Engineer: The target is a HAD hydrolase family protein from a Chloroflexota bacterium.

Target sequence: MPALGWIRQVRAGGDAHGGNLAFVRPLNIFFDVDGCLVSWNLHLRPYAREVLERLQERGHHVYMWSGYGARREVADKHDLWPLLAGIMGKPIFQYRQRLHLFTDIVPDFIIDDHREIVEALGGAVIKPPQEPLARDREMVRVYRRILEYEREHRRRWA

Starting minibinder: MDIEKLFKVLKKVMRDVLKEQGVEDVDNLTLDLGKIEVIEELNAVIIEDAIIKIPSNPDIAYRVFFLVFEEDDGYDIIFKIEEISADEQ

A model of the two together, with the target as the first chain:
């Protein structure tokens, strides 16, 4: 049966100090498409939508990028446009040097299955999709990494 | 992760959420978490099909997805609620 409503996520369980209204500045978060947000059959990875929705709720700007162009058709197929601040191409070598050819936006945290670009620009390496896809939990792992990143950078901002 | 503590937190969160949405008699809700997937290395829990019932309205139940992350000072809780007829569970 289809869902009849959409209910927002909440943060719960904090004490008064935990309710410090986390001052996480908006982050520019970049997701690779193939082998990252979608499986090889263009199915959205488990929990990808929920994670993207939550990142937007936390005030972040989420982008898709790909070495094979903007991949608009993925955003159309999965109705991702409301969750994205933008879609673009990405450098496939000399990542830091060539970034400006693709975007003026400075990535704070990228998610990619290729270790080199993650090492160059910062973020988390995601494992390629694993079968059966229903058992894939990489989006959960990546979201945990983003939460950790927020915590580490929240302190410096205060 | 302490599942009994989490259960109490999730129940309170759902009571508050449903009350805000205008659902009556939420203090009497029951929450059945069903199958719980614990991902210990991530301090995370996935609950695909939790069921909420309110005895005063037995024809309706709520199916809830939870994705929970334990943090130093509480939980980050992602949830989605779907109203269902009690026959659908």
């Amino acid at each position: 049966m289809p869902a009849l409503g959409w209910i927002r996520q909440v943060r719960a369980g904090g004490d008064a100090h935990g309710g410090n209204l986390a001052f996480v500045r908006p982050l520019n978060i970049f997701f690779d498409v193939d082998g990252c947000l979608v499986s090889w059959n263009l199915h959205l990875r488990p929990y990808a939508r929920e994670v993207l929705e939550r990142l937007q709720e936390r005030g972040h700007h989420v982008y898709m990028w790909s070495g094979y162009g903007a991949r608009r058709e993925v955003a159309d197929k999965h109705d991702l446009w409301p969750l994205l601040a933008g879609i673009m191409g990405k450098p496939i070598f000399q990542y830091r040097q060539r970034l400006h050819l693709f975007t003026d936006i400075v990535p704070d945290f990228i998610i990619d299955d290729h270790r080199e670009i993650v090492e160059a620009l910062g973020g988390a390496v995601i494992k390629p999709p694993q079968e059966p896809l229903a058992r894939d939990r990489e989006m959960v792992r990546v979201y945990r990494r983003i939460l950790e990143y927020e915590r580490e950078h929240r302190r410096r901002w205060a | 992760m302490d599942i009994e503590k989490l259960f109490k937190v999730l129940k309170k969160v759902m009571r508050d959420v449903l009350k805000e949405q205008g659902v009556e008699d939420v203090d009497n809700l029951t929450l059945d978490l069903g199958k719980i997937e614990v991902i210990e290395e991530l301090n995370a829990v996935i609950i695909e099909d939790a069921i909420i019932k309110i005895p005063s309205n037995p024809d309706i139940a709520y199916r809830v997805f939870f994705l929970v992350f334990e943090e130093d000072d509480g939980y980050d809780i992602i949830f989605k609620i779907e109203e269902i007829s009690a026959d659908e569970q």

Analyst: Nothing here is measured in a lab: the structures are predicted, and each effect is called from a computed score for the interface.

Engineer: What does V9I+F65Y+K80L do to the binder?

Analyst: It scores far below the starting design, with no reliable pose. Binder F65 originally rests against target Y47 and E50, and binder K80 forms salt bridges with target E50 and E53. Leucine cannot make those bridges, but the substitutions cannot be judged separately.

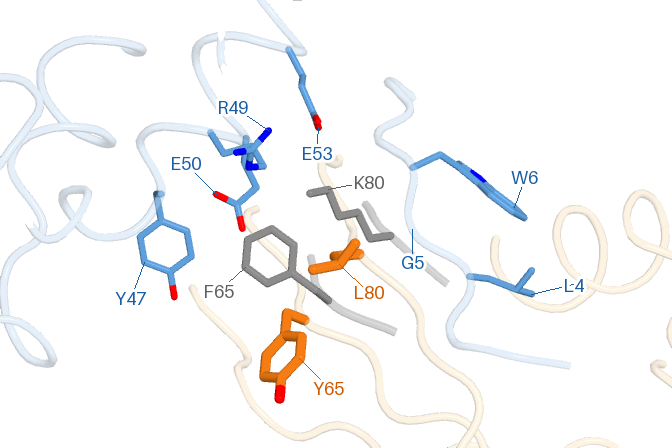
K80L and F65Y near target Y47, E50 and E53, with old side chains gray, new ones orange and target residues blue. The close-ups each come from a single predicted structure, whose polar contacts are dashed; only those that persist from model to model count as bonds in the text.

Engineer: And I46V+D76E+F79M?

Analyst: The calculation strongly disfavors it and cannot place the binder confidently. Binder I46 had touched target Y47 and R137, and F79 target I7 and R8. Binder D76 had paired with target R54 and R58 and hydrogen-bonded to Y143. Glutamate keeps the charge, but its length may upset that arrangement.

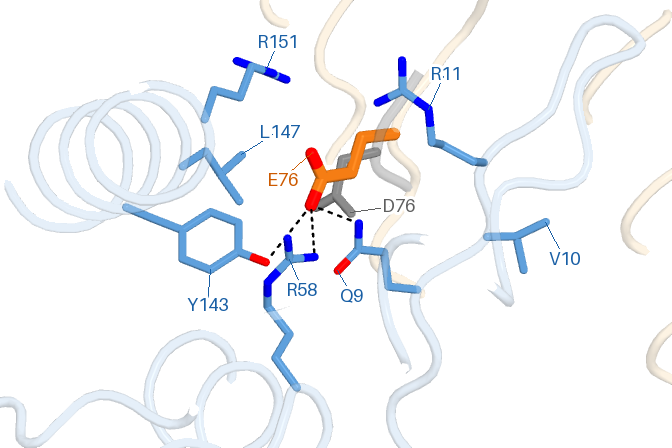
D76E with target R58, Y143 and R151.

Engineer: How about E37D+E48Y+E82K?

Analyst: It is far inferior by the score, and its pose is uncertain. It alters the binder's E37 salt bridge to target R137, its E48 hydrogen bond to target Y47, and its E82 contact with target P2 and A3. Any could be responsible.

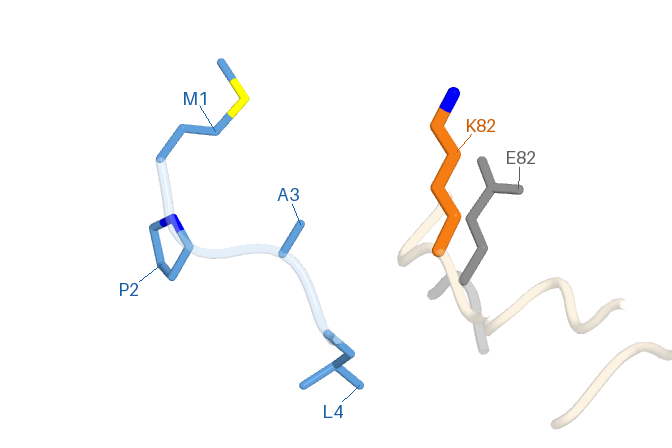
E82K beside target P2 and A3.

Engineer: What about I39N, in the second strand?

Analyst: That is expected to hurt. Binder I39 lies against target R137, while asparagine keeps no steady contact. Arginine has a hydrocarbon stem, which probably suits a nonpolar partner better than a small amide.

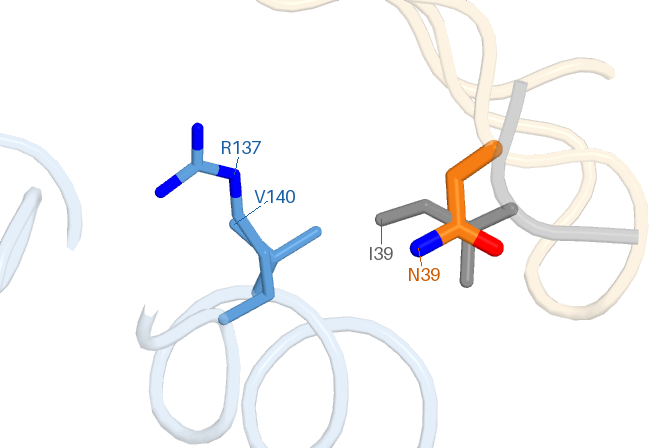
I39N near target R137 and V140.

Engineer: What happens with L67W+F69W+Y75M?

Analyst: A much weaker binder is expected, with no dependable pose. Binder L67 had met target V140, F69 had nestled among target V140, Y143, R144 and L147, and Y75 had grazed target R11. The tryptophans may be too bulky, though neither is isolated.

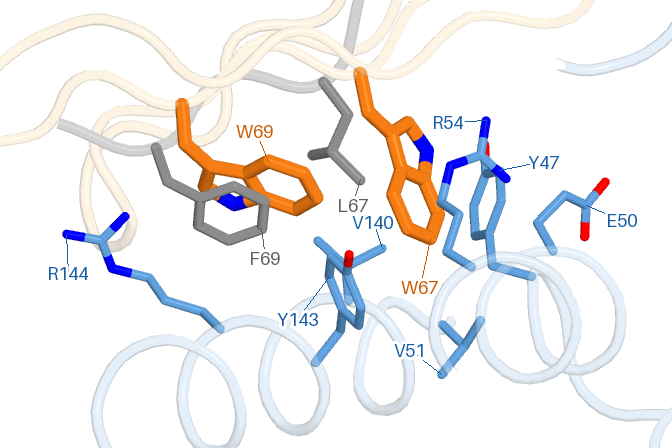
F69W and L67W with target Y47, V140, Y143 and R144.

Engineer: And K80R, in the sixth strand?

Analyst: It scores about level, so the starting design stays. Arginine keeps the positive charge and the salt bridges to target E50 and E53. Binder D76 gains contact with target Y143, and I78 with target E50, to no clear benefit.

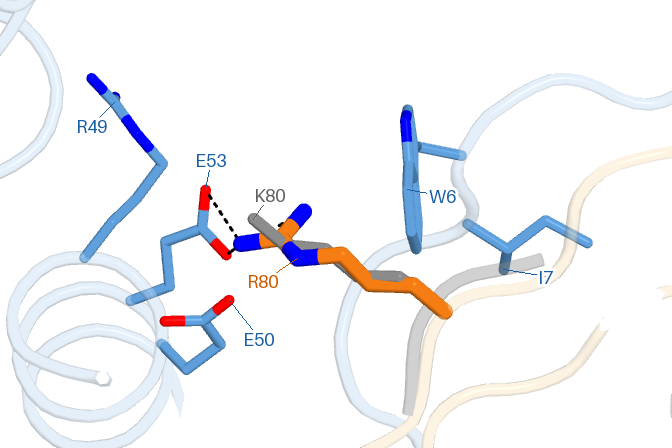
K80R with target E50 and E53.

Engineer: What does F65L do in the fifth strand?

Analyst: It scores above the start and becomes the working design. Leucine touches target Y47 and E50, as phenylalanine did. Binder L67 shifts from target V140 to Y47, and D76 settles against target Y143, although K80 loses its bridge to target E53. The smaller nonpolar side chain may let the strand fit better.

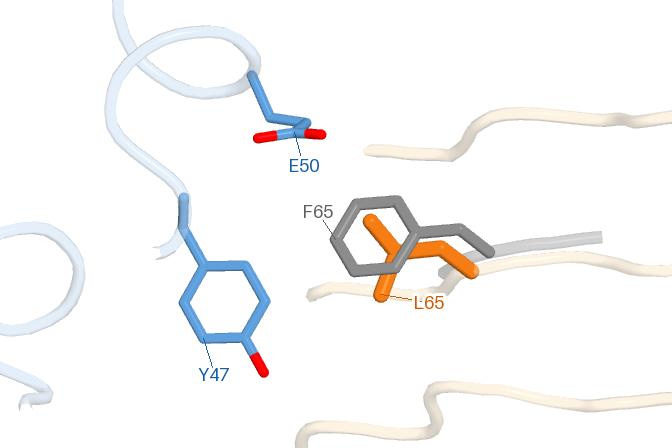
F65L beside target Y47 and E50.

Engineer: With L65 in place, how does E37D+E82A fare?

Analyst: The calculation disfavors it. Binder D37 still pairs with target R137, while A82 gives up a faint contact with target A3 and L4. Such small changes do not clearly explain the drop.

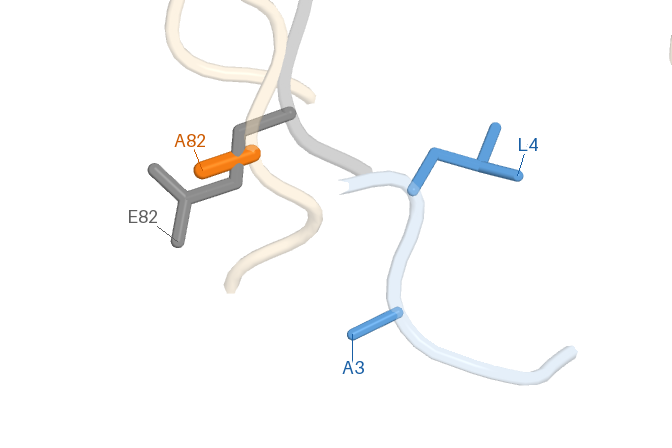
E82A near target A3 and L4.

Engineer: And L42Y+I46A+L65Q?

Analyst: It scores far below the working design, and no convincing pose emerges. Binder L42 had covered target V140 and R141, I46 target Y47 and R137, and L65 target Y47 and E50. Enlarging the first, trimming the second and making the third polar plausibly spoils the nonpolar fit.

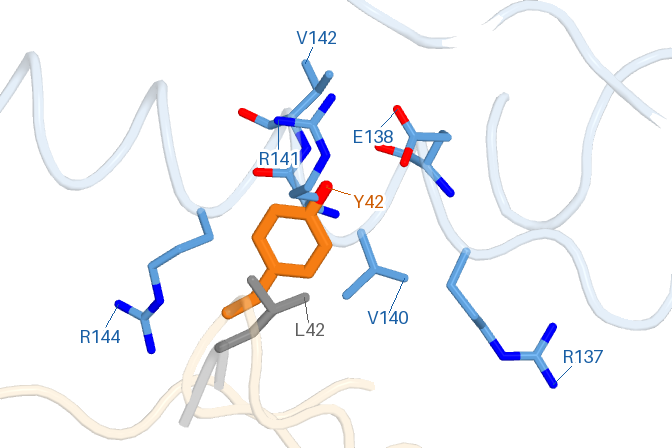
L42Y, overlaid on the earlier pose, with target V140, R141 and R144.

Engineer: What comes of E37D+L67Y+E83M?

Analyst: It is expected to hurt badly, leaving the pose unresolved. Tyrosine may crowd the spot where binder L67 meets target Y47. However, E37's bridge to target R137 and E83's light touch on target P2 and A3 are also in play.

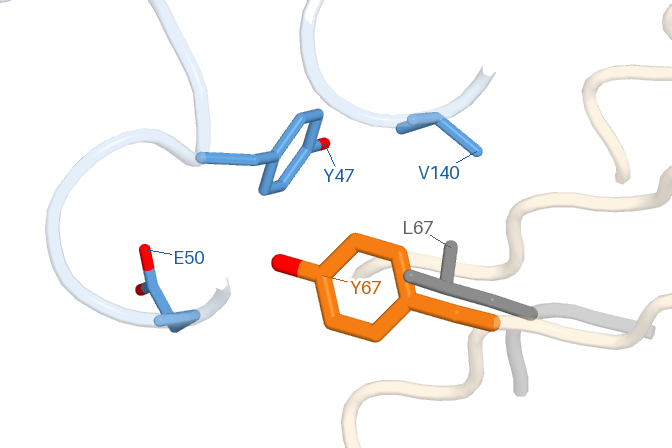
L67Y with target Y47, E50 and V140.

Engineer: How does Q21A+F69N+I78K compare?

Analyst: By the score it is far inferior, with no trustworthy pose. Binder Q21 had touched target W6, I78 had lain against target R54 and Y143, and F69 had filled the patch around target V140 and L147. Asparagine offers little nonpolar surface, and lysine puts positive charge near an arginine, so both are suspects.

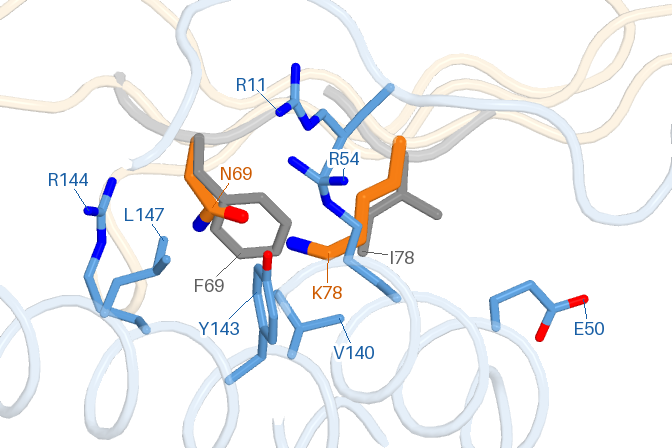
I78K and F69N, overlaid on the earlier pose, with target R54, V140, Y143 and L147.

Engineer: What about Y75I?

Analyst: A weaker binder is expected. Binder Y75 only grazes target A12, and isoleucine brushes target V10, R11 and A12. Meanwhile binder D76 loses its packing against target Y143, so the cost may come through that neighbor.

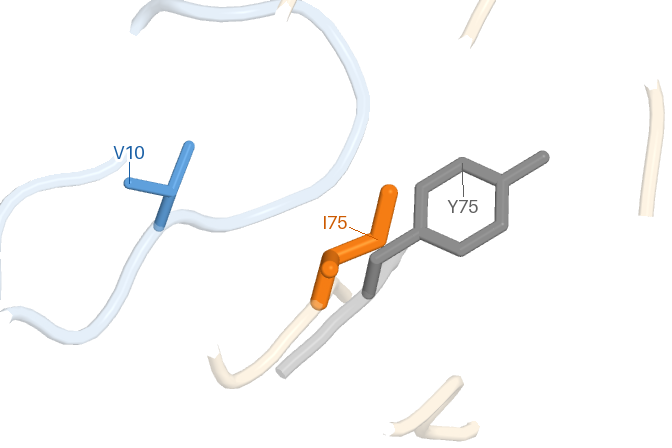
Y75I beside target V10.

Engineer: And L67E?

Analyst: It is strongly disfavored, and the binder cannot be placed reliably. Binder L67 had leaned on target Y47. Glutamate replaces that nonpolar contact with a negative charge near target E50, where repulsion and partial burial are likely to be costly.

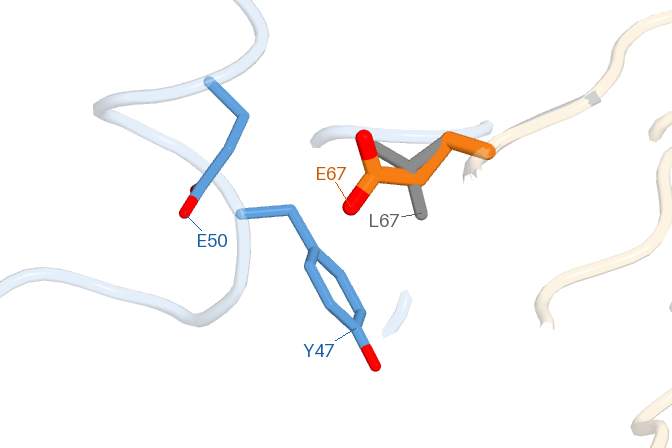
L67E, overlaid on the earlier pose, with target Y47 and E50.

Engineer: What does V17D+K53R do?

Analyst: It is expected to help, and both substitutions enter the working design. Neither binder position had a steady contact, and R53 still has none, but D17 reaches from the first helix to a salt bridge with target R8. Binder Y75 and I77 gain backbone hydrogen bonds to target A12 and V10, as in strand pairing. Binder E37 also gains packing against target R137, while K80 loses it against target E50. D17 is the likelier contributor, though it is not isolated.

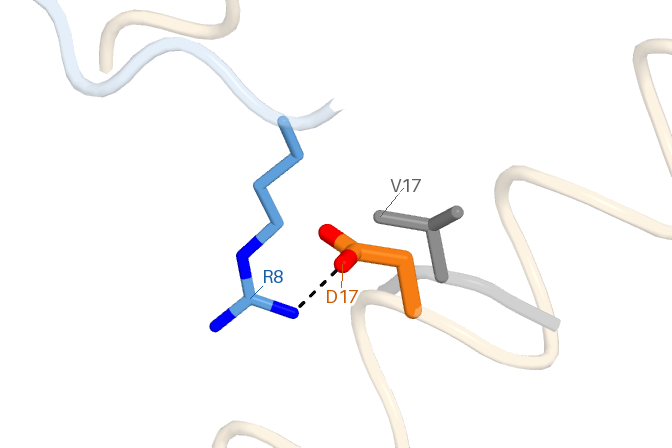
V17D with target R8.

Engineer: From there, how about Q21W+D76K+F79M?

Analyst: It scores far below the working design, with no credible pose. Binder Q21 had met target W6, and F79 target R8 and V10. Reversing the charge of binder D76 beside target R54 and R58 is an obvious possible cause, but the share of each substitution is unknown.

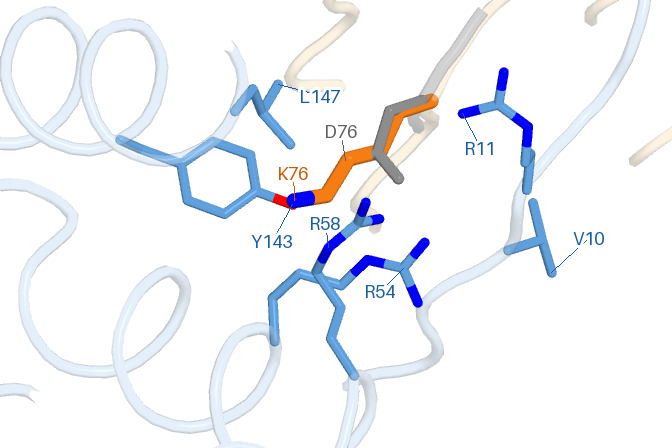
D76K, overlaid on the earlier pose, with target R54, R58 and Y143.

Engineer: And E37W+L42F+F69A?

Analyst: The calculation disfavors it heavily and finds no firm pose. The binder loses the acid that pairs with target R137, adds bulk against target V140 and R141, and drops the ring beside target Y143 and L147. Each could damage the fit along that helix.

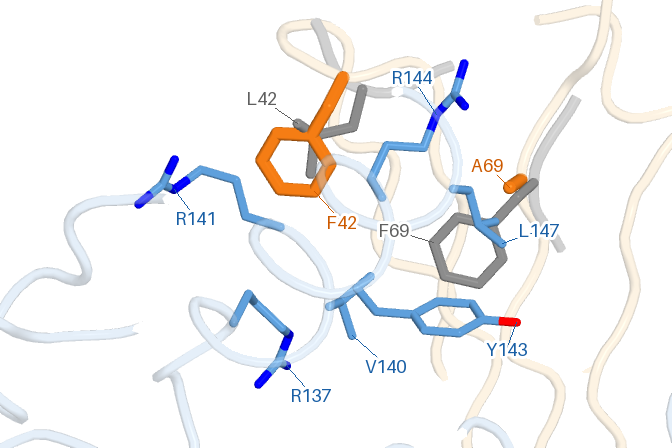
L42F and F69A with target V140, R141, Y143 and L147.

Engineer: What happens with N43K+K80R+D87S?

Analyst: It is superior by the score and becomes the working design. Binder K43 keeps the backbone hydrogen bond to target R144, and position 87 still makes no steady contact. K80 had touched target I7 and paired with E50. R80 lies against target W6 and E50 and pairs with both E50 and E53, despite the like charge of target R49 nearby. Binder E37 loses some contact with target R137. K80R alone was neutral earlier, so the gain may depend on the new background or the accompanying substitutions.

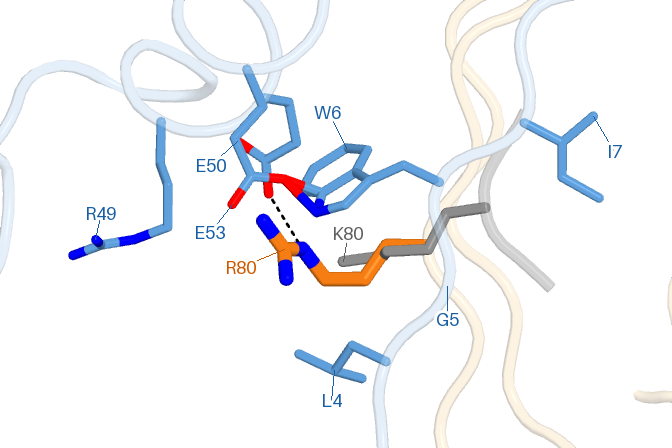
K80R with target W6, R49, E50 and E53.

Engineer: And D16E+F79Y?

Analyst: The score is essentially unchanged, so neither is kept. Binder position 16 has no steady contact either way. Y79 rests on target V10, where F79 now only skims target G5, W6 and I7, and binder E71 gains a salt bridge to target R151. Added contacts need not improve a prediction.

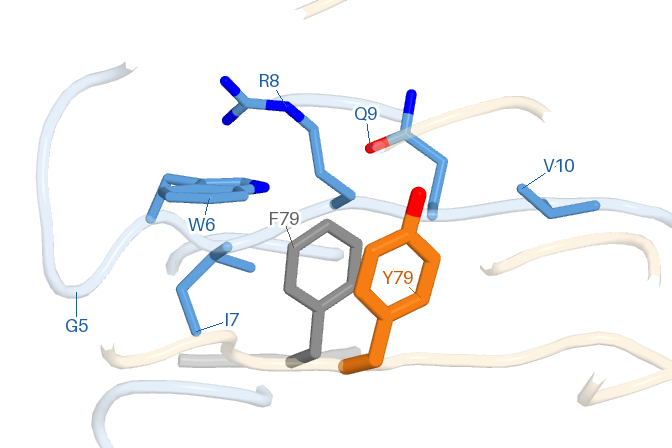
F79Y with target G5, W6, I7 and V10.

Engineer: Which design comes out best overall?

Analyst: The one with V17D+N43K+K53R+F65L+K80R+D87S. It scores far above the start, and its predicted interface is confident.

Final sequence: MDIEKLFKVLKKVMRDDLKEQGVEDVDNLTLDLGKIEVIEELKAVIIEDAIIRIPSNPDIAYRVLFLVFEEDDGYDIIFRIEEISASEQ

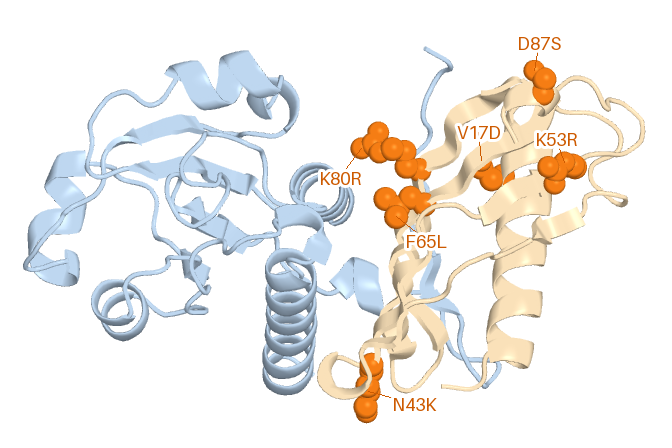
The final complex, with the target pale blue, the binder pale orange and side chains that differ from the start as orange spheres.

Engineer: What does this target want from a binder?

Analyst: The predictions favor nonpolar contacts bordered by complementary charges. Single substitutions support leucine at binder positions 65 and 67 against target Y47, isoleucine at 39 against target R137, and tyrosine over isoleucine at 75. Binder L42, I46, F69 and I78 complete the packing around target R137, V140, Y143 and R54, though these positions were only changed in combination.

The favored design sets binder E37 against target R137, D76 against target R54 and R58, and R80 against target E50 and E53. Binder E48 hydrogen-bonds to target Y47, and backbone hydrogen bonds link binder 42, 43 and 70 to target R144, and 75 to target V10. D17 arrives with a gain, but its bridge to target R8 does not persist in the final model.

The calculation argues against an acid at binder 67 or a small polar residue at 39. Less certainly, it also disfavors larger rings at 42, 67 and 69, removing the ring at 69, and positive charge at 76 or 78.